# What a Nanobody Needs to Hold a Rhodanese-like Domain

Target, rhodanese-like domain-containing protein from Actinomycetes: MTFVGLEAWLDDARSGLLRQTPEQAAAAVGDGAVLVDIRPAWQRRTEGEIPGSVVVETNHIAWRLHPDSDARLTIARPGQPWIVVCSEGYTSSLVAAWLVALGLDATDLVGGFHAWQAAGLPTTRSTTEVERRVGSDEPVGRVTAAAH

Starting design, a nanobody numbered sequentially along its chain: QVQLQESGGGLVQAGGSLRLSCAASGSIFGIIVMGWYRQAPGKEREFVAGIFLMVFKLYADSVKGRFTISRDNAKNTVYLQMNSLKPEDTAVYYCAVDRDFDHIEEAFGPENMDYWGQGTQVTVSS

The predicted pose of the binder on its target:
Amino acid sequence: MTFVGLEAWLDDARSGLLRQTPEQAAAAVGDGAVLVDIRPAWQRRTEGEIPGSVVVETNHIAWRLHPDSDARLTIARPGQPWIVVCSEGYTSSLVAAWLVALGLDATDLVGGFHAWQAAGLPTTRSTTEVERRVGSDEPVGRVTAAAH
Amino acid sequence: QVQLQESGGGLVQAGGSLRLSCAASGSIFGIIVMGWYRQAPGKEREFVAGIFLMVFKLYADSVKGRFTISRDNAKNTVYLQMNSLKPEDTAVYYCAVDRDFDHIEEAFGPENMDYWGQGTQVTVSS
């Protein structure tokens, strides 16, 4: 992902983000932020996952995280701080900028999952389905109509 | 199933302006690539302008500075504002969208777009 147009998009995206180092992200999670892992299943199987993170496909993320979306996750509340995670911290910057443009409290992880792992922060080797939280049986699926 | 409806084409004199619209309906969940393409008689369909993740815009060199792509999220509508039109801009203009995101430089290739509109004619007279 290193062609001229992409670099300009990354610079623009990052100018509006308070990007988090792995250590900052871990602290933010302790304060209620949620890591959102947009890596495909094959990468997560190979590299591992972050406990407590939520797995979401890149092209779905806006609909899953926006509190006004009919397809939102149950944890997608107004003001929820999100930290987007990809493998090396490039795609996540574009995605986070998109979420910010929609009015969400969002940023991304500097250096992605690889930097998190290199910092010695917790990882797990399980593979988690989309719209689920890593290391939890509790569903975070779409909001459903209230029961009658 | 996504349906795309273009409008706003027509006949205009060189130097004039037109605004094309593309209204999307149906199953729009997960659509993150949107673009405008054009095809002149005897030529291949070519990229004109695109929007990625509703935010990031890209233009063909031939239209940069004259055309502007934009989106109205409330209406699920993409616009192409065409200013300083030239006879060389004469073509059928198509709207296209896609859900896939494997590699950004492939995102706007016409062969990678899943859904296409019917096209709207733009004719620029000298």

All structures and outcomes here are computed, not measured: each effect was inferred by comparing how a structure prediction model rated the interface before and after the change.

## Trial 1: Ile31Asn/Glu105Gly

The first trial combined Ile31Asn in CDR1 with Glu105Gly in CDR3. The pair was predicted to be strongly deleterious, so the starting design remained the parent. Ile31 had only grazed the target's Trp63, while Glu105 had packed against the target's Phe3. With both mutations, the model no longer placed the binder confidently. Glycine has no side chain to cover Phe3, which may have contributed, but the two effects were not separated.

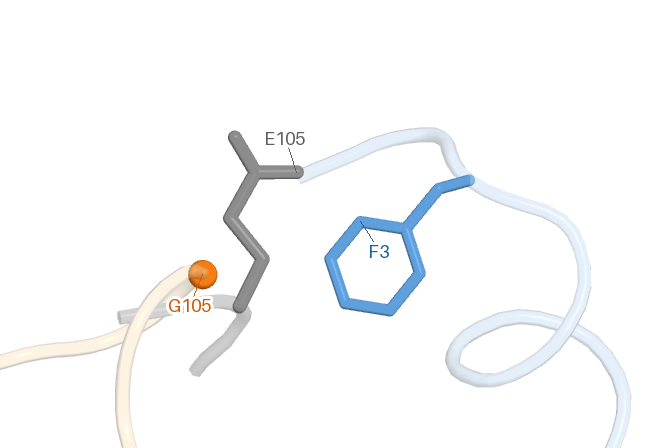
Glu105Gly near the target's Phe3, with the old side chain in gray, the new residue in orange and the target in blue; the variant is laid onto the earlier pose. Each close-up shows one of several predicted models, with close polar atoms joined by dashes; only those that persist from model to model count as bonds in the text.

## Trial 2: Phe29Tyr/Ile31Leu/Phe56Thr/Glu105Ile

This trial changed two CDR1 residues, Phe29Tyr and Ile31Leu, along with Phe56Thr in CDR2 and Glu105Ile in CDR3. Together they were predicted to be strongly deleterious, and the parent was kept. Phe29 had packed on the target's His60, Trp63, Arg64 and Ala71, and Phe56 on its Trp9, Ala13 and Leu94. No reliable placement survived. Threonine is smaller and more polar than phenylalanine, so lost hydrophobic cover at position 56 is one plausible cause among four mutations.

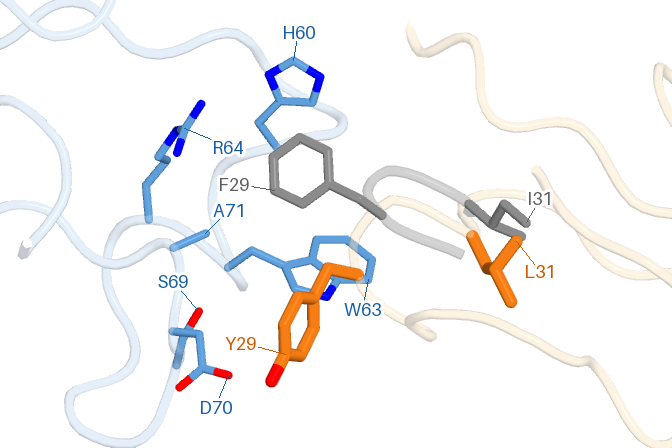
Phe29Tyr and Ile31Leu beside the target's His60, Trp63, Arg64 and Ala71, laid onto the earlier pose.

## Trial 3: Leu58Ser/Asp100Asn

Here Leu58Ser in CDR2 was paired with Asp100Asn in CDR3. The combination was predicted to be beneficial and became the new parent. Leu58 had made only a marginal contact with the target's Trp9; the side chain of Ser58 instead formed a hydrogen bond to the backbone of the target's Phe3. Residue 100 had no steady contact before or after. Elsewhere, the binder's Phe108 gained packing on Phe3 and Trp9, while Glu105 lost its packing on Phe3. The new polar contact probably helped, though the trial did not isolate it.

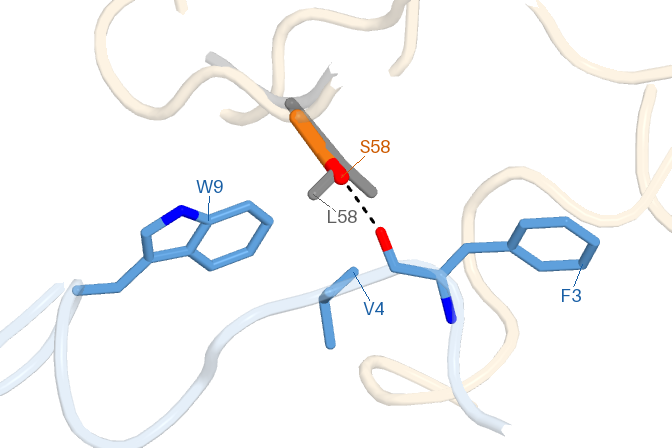
Leu58Ser near the target's Phe3, Val4 and Trp9.

## Trial 4: Ile104Pro/Glu106Ser

Both mutations, Ile104Pro and Glu106Ser, lay in CDR3. They were predicted to be deleterious, though less drastically than those of the first two trials, and were not carried forward. Ile104 had packed on the target's Trp9; Pro104 packed on Leu6 and Leu94 instead. Residue 106 had no steady contact in either version. Losing the hydrophobic contact with Trp9 may have cost more than the new contacts returned, but the contacts alone do not settle it.

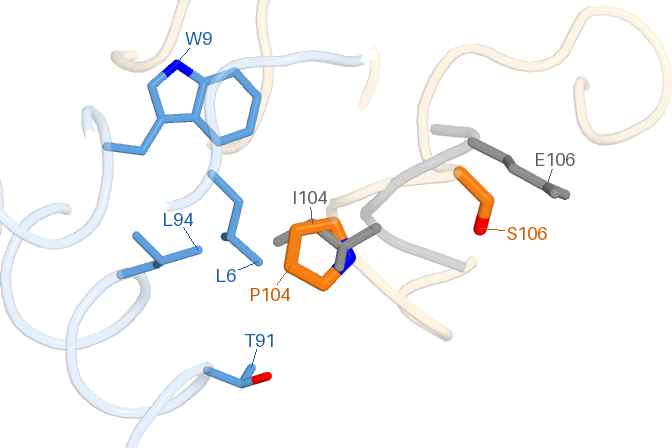
Ile104Pro and Glu106Ser, with the target's Leu6, Trp9, Thr91 and Leu94.

## Trial 5: Ile31Leu/Leu53Phe/Glu105Leu/Phe108Glu

Four mutations spanned all three loops: Ile31Leu in CDR1, Leu53Phe in CDR2, and Glu105Leu and Phe108Glu in CDR3. The set was predicted to be strongly deleterious, leaving the parent unchanged. Leu53 had packed on the target's Leu94, Val95 and Trp98; Glu105 had shared a backbone hydrogen bond with Phe3; and Phe108 had packed on Phe3 and Trp9. The model lost confidence in the binding arrangement. Placing a charged glutamate where an aromatic ring had met two aromatic target residues is a likely contributor.

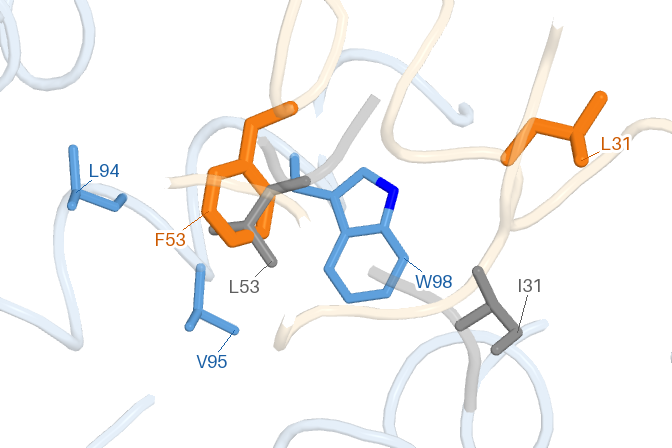
Leu53Phe and Ile31Leu, with the target's Leu94, Val95 and Trp98.

## Trial 6: Gly30Phe/Leu53Tyr/Lys57Gln/Ser58Phe

Gly30Phe in CDR1 was tested with three CDR2 mutations, Leu53Tyr, Lys57Gln and Ser58Phe. The group was predicted to be strongly deleterious and was dropped. In the parent, the backbones of Gly30 and Lys57 had hydrogen-bonded to the target's Asn59 and Trp9, respectively, Leu53 had packed on Leu94, Val95 and Trp98, and the Ser58 side chain had bonded to the backbone of Phe3. None of these contacts could be confidently placed afterward. Phenylalanine cannot replace serine's side-chain hydrogen bond, one possible loss among several.

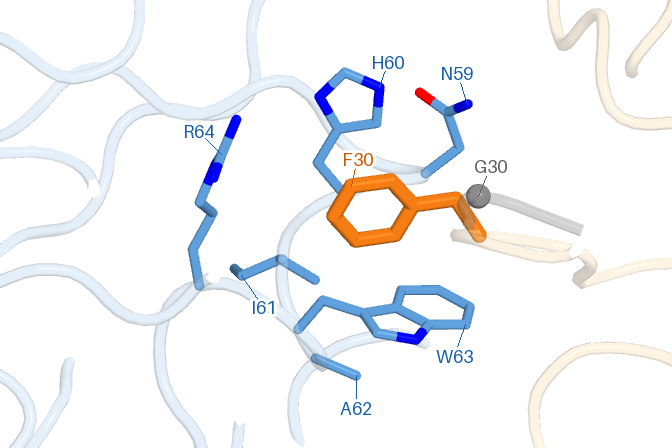
Gly30Phe near the target's Asn59, His60, Trp63 and Arg64, laid onto the earlier pose.

## Trial 7: Phe52Asn/Leu53Ala/Phe101Trp/Ile104Tyr

This trial joined Phe52Asn and Leu53Ala in CDR2 to Phe101Trp and Ile104Tyr in CDR3. The combination was predicted to be strongly deleterious, and the parent stood. Phe52 and Ile104 had both packed on the target's Trp9, Leu53 on Leu94, Val95 and Trp98, and Phe101 on Thr58 and Thr91. The variant had no dependable pose. Asparagine is polar and alanine small, so reduced hydrophobic cover from CDR2 could explain part of the loss.

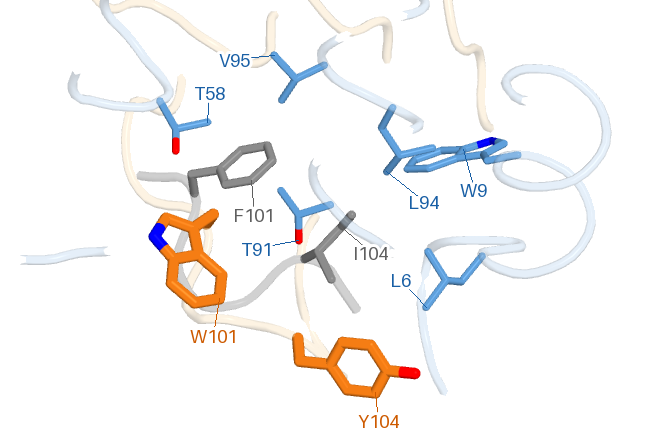
Phe101Trp and Ile104Tyr among the target's Leu6, Trp9, Thr58, Thr91, Leu94 and Val95, laid onto the earlier pose.

## Trial 8: Phe29Leu/Met54Leu

Phe29Leu in CDR1 was combined with Met54Leu in CDR2. The pair was predicted to be strongly deleterious, so neither mutation was retained. Phe29 had packed on the target's His60, Trp63, Ala71 and His148, and Met54 on its Trp98. Confidence in the complex disappeared. Both replacements were hydrophobic, so loss of hydrophobic character does not explain the result, and the contacts do not show which mutation mattered more.

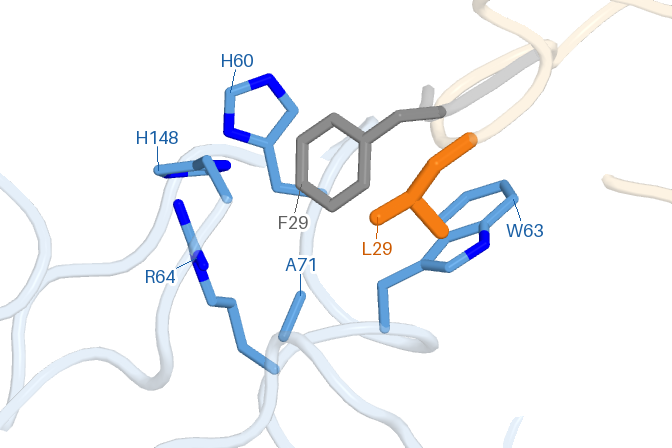
Phe29Leu beside the target's His60, Trp63, Arg64, Ala71 and His148, laid onto the earlier pose.

## Trial 9: Phe29Leu/Asp98Gly/His103Asp/Ala107Val

Phe29Leu returned, now with three CDR3 mutations: Asp98Gly, His103Asp and Ala107Val. This set was predicted to be beneficial and became the new parent. Leu29 kept the packing on the target's His60 and Trp63 but gave up Ala71 and His148. Residues 98 and 103 had no steady contact before or after, while Val107 gained a marginal one with Trp9. Valine's larger hydrophobic side chain may have helped slightly, but the contacts do not fully account for the gain.

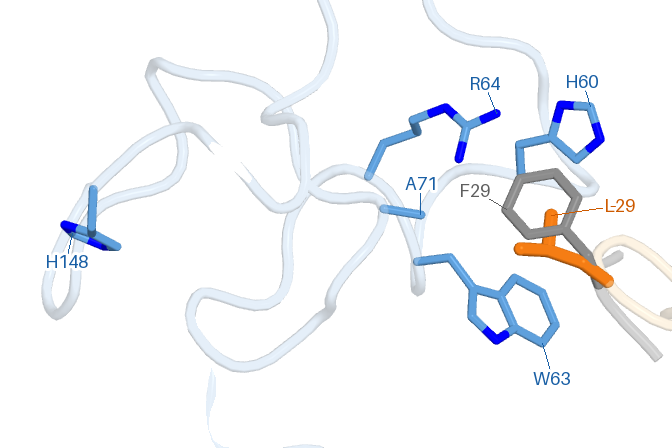
Phe29Leu with the target's His60, Trp63, Arg64, Ala71 and His148.

## Trial 10: Leu29Ile/Phe52Lys

Leu29Ile in CDR1 was paired with Phe52Lys in CDR2. Together they were predicted to be strongly deleterious, and the parent was retained. Leu29 had packed on the target's His60 and Trp63, and Phe52 on Trp9 and Leu94. The model could not place the variant confidently. Lysine's positive charge suits a hydrophobic contact poorly, making Phe52Lys the more readily explained problem, though not a proven one.

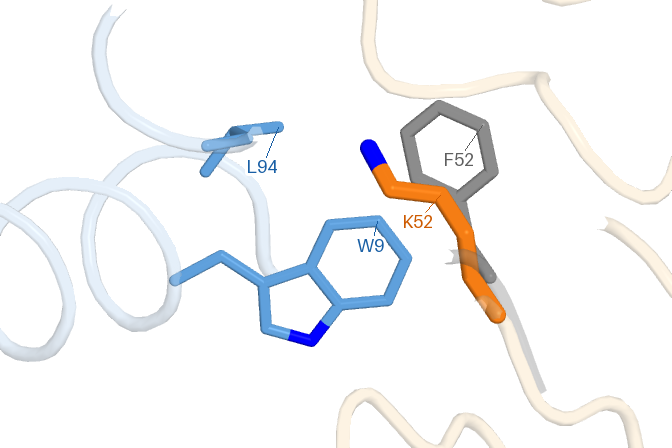
Phe52Lys near the target's Trp9 and Leu94, laid onto the earlier pose.

## Trial 11: Phe52Leu/Ile104Gly/Val107Pro/Phe108Tyr

Phe52Leu in CDR2 was joined by Ile104Gly, Val107Pro and Phe108Tyr in CDR3. The set was predicted to be strongly deleterious and was set aside. Ile104 had packed on the target's Leu6, Trp9, Thr91 and Leu94, Phe52 on Trp9 and Leu94, and Phe108 on Phe3 and Trp9; Val107 had touched Trp9 only lightly. A trustworthy pose was lost. Glycine removes the whole side chain of Ile104, a likely but unisolated cause.

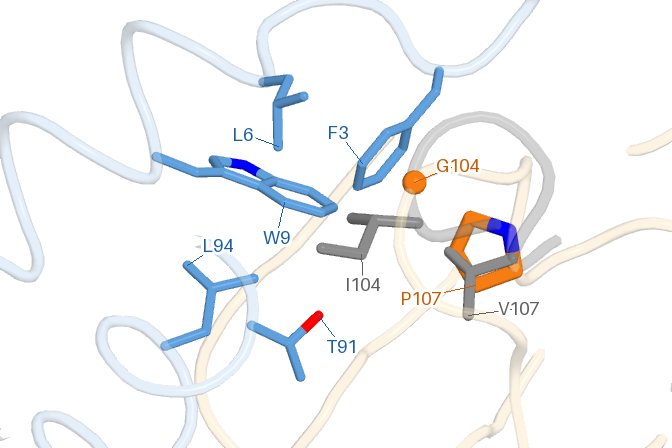
Ile104Gly and Val107Pro, with the target's Phe3, Leu6, Trp9, Thr91 and Leu94.

## Trial 12: Leu29Asp/Gly30Ser

Two neighboring CDR1 residues changed, Leu29Asp and Gly30Ser. The pair was predicted to be deleterious, though not among the most severe failures, and the parent was kept. Asp29 still packed on the target's Trp63 but lost His60. Ser30 packed on Asn59, replacing the backbone hydrogen bond that Gly30 had made there. Arg99 of the binder gained a backbone bond to Asn59 and Val107 packed on Trp9, but Met54, Ile104 and Phe108 lost contacts with Trp63, Trp9 and Phe3, respectively. A charged aspartate probably served this hydrophobic contact less well than leucine.

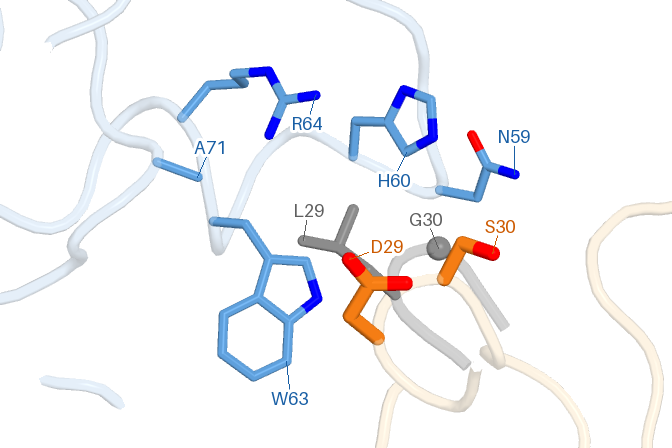
Leu29Asp and Gly30Ser near the target's Asn59, His60, Trp63, Arg64 and Ala71.

## Trial 13: Ile31Leu/Leu53Arg

Ile31Leu in CDR1 accompanied Leu53Arg in CDR2. The two were predicted to be strongly deleterious, and neither was adopted. The binder took up a different pose: Arg53 packed on the target's Asp105 rather than on Leu94, Val95 and Trp98, and Leu31 had no steady contact. Arginine's positive charge is compatible with acidic Asp105 but not with the hydrophobic surface that Leu53 had covered, which may help explain the shift.

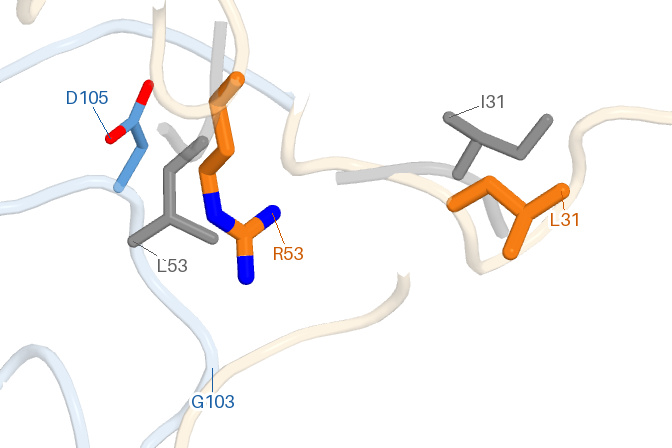
Leu53Arg and Ile31Leu, with the target's Gly103 and Asp105 and the old binder laid onto the new pose.

## Trial 14: Ile31Leu/Phe101Leu

Ile31Leu was next combined with Phe101Leu in CDR3. The pair was predicted to be strongly deleterious, so the parent did not change. Phe101 had packed on the target's Thr91, and Ile31 had only brushed Trp63. The predicted complex was no longer confident. Leucine is smaller than phenylalanine and lacks its aromatic ring, so weaker packing at position 101 is plausible, though Ile31Leu remained a confounding change.

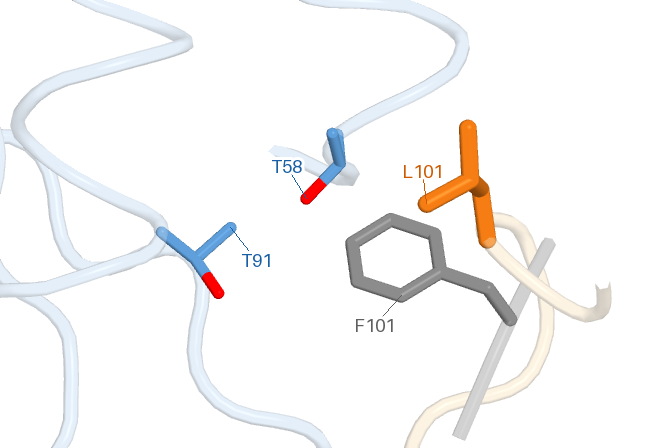
Phe101Leu near the target's Thr58 and Thr91.

## Trial 15: Ile32Tyr/Phe56Tyr/Ser58Ile/Glu105Phe

Ile32Tyr in CDR1, Phe56Tyr and Ser58Ile in CDR2, and Glu105Phe in CDR3 were tested together. They were predicted to be strongly deleterious and were not kept. Ile32 had packed on the target's Asn59 and Trp98, Phe56 on Trp9, Ala13 and Leu94, and Glu105 on Leu6; Ser58 now only lightly touched Phe3 and Trp9. The variant had no credible placement. Tyrosine adds a polar hydroxyl to the ring at position 56, a possible penalty in a hydrophobic contact.

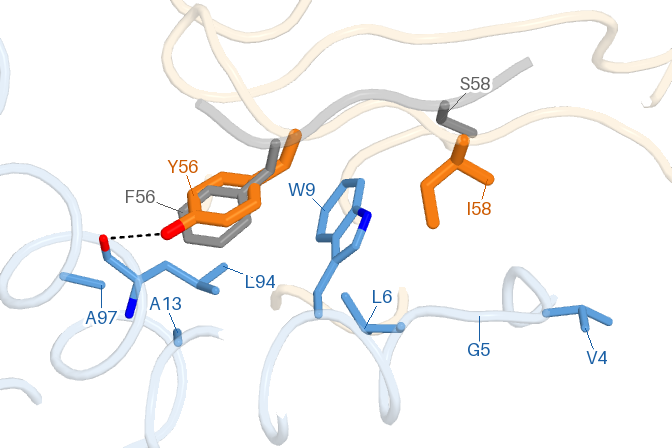
Phe56Tyr and Ser58Ile among the target's Val4, Leu6, Trp9, Ala13, Leu94 and Ala97.

## Trial 16: Leu29Val/Gly30Arg/Ile32Arg/Phe56Glu

Three CDR1 mutations, Leu29Val, Gly30Arg and Ile32Arg, were joined by Phe56Glu in CDR2. The group was predicted to be strongly deleterious, and the parent was retained. Leu29 had packed on the target's His60 and Trp63, Gly30 had made its backbone bond to Asn59, Ile32 had covered Asn59 and Trp98, and Phe56 had packed on Trp9, Ala13 and Leu94. No confident arrangement remained. Introducing charge at positions 32 and 56, both in contact with hydrophobic target residues, probably contributed.

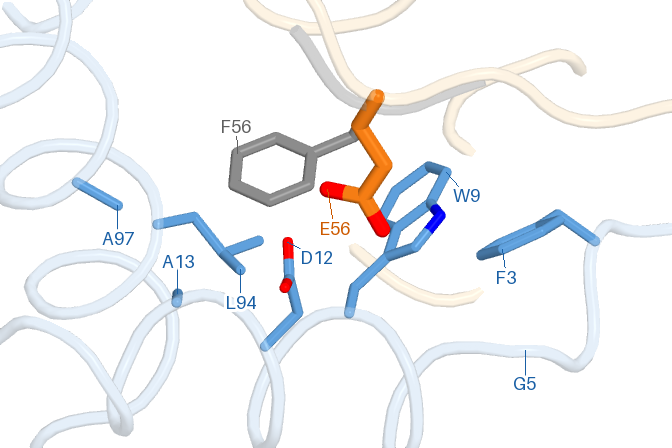
Phe56Glu near the target's Trp9, Asp12, Ala13, Leu94 and Ala97, laid onto the earlier pose.

## The Best Design

The best design was the one from trial 9. It carried Phe29Leu, Leu58Ser, Asp98Gly, Asp100Asn, His103Asp and Ala107Val, and was predicted to be strongly beneficial relative to the starting design.

Final design: QVQLQESGGGLVQAGGSLRLSCAASGSILGIIVMGWYRQAPGKEREFVAGIFLMVFKSYADSVKGRFTISRDNAKNTVYLQMNSLKPEDTAVYYCAVGRNFDDIEEVFGPENMDYWGQGTQVTVSS

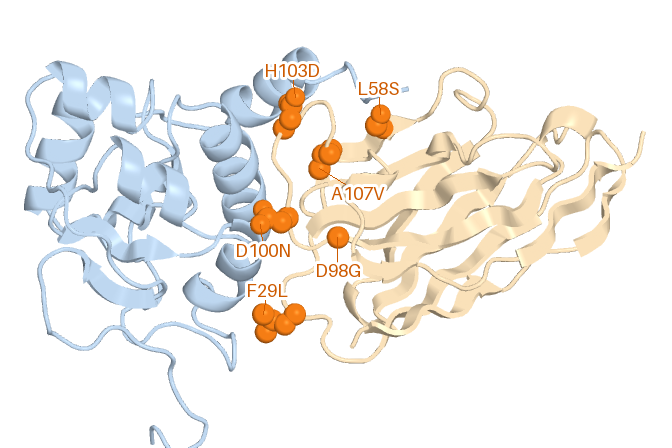
The whole final complex, with the target in pale blue, the binder in pale orange and the side chains that differ from the start as orange spheres.

## What This Target Wants from a Binder

The predictions favor a largely hydrophobic binder surface over the target's Trp9, Trp63, Leu94, Val95 and Trp98. In CDR2, that means phenylalanine at 52 and 56 and leucine at 53; in CDR3, phenylalanine at 101 and 108 and isoleucine at 104. Every replacement tried at these positions belonged to a losing set, but always alongside other mutations, so their individual costs remain uncertain. Ile32 and Met54 also merit keeping, on thinner evidence.

Position 29 accepted leucine in one favorable combination, whereas aspartate appeared in a losing one. Gly30 is best preserved for its backbone bond to Asn59. At position 58, small, polar serine appeared in a winning pair, while phenylalanine and isoleucine appeared only in losing groups. Glu105 also seems worth keeping: glycine, isoleucine, leucine and phenylalanine all accompanied failures.

The main things to avoid are charged or strongly polar side chains in the hydrophobic contacts and the loss of side-chain bulk there. Similar size or character is no guarantee either, since several conservative changes also sat in losing sets. Residues without steady contacts, such as 98, 100 and 103, can change within a favorable combination, but their own contributions remain unknown.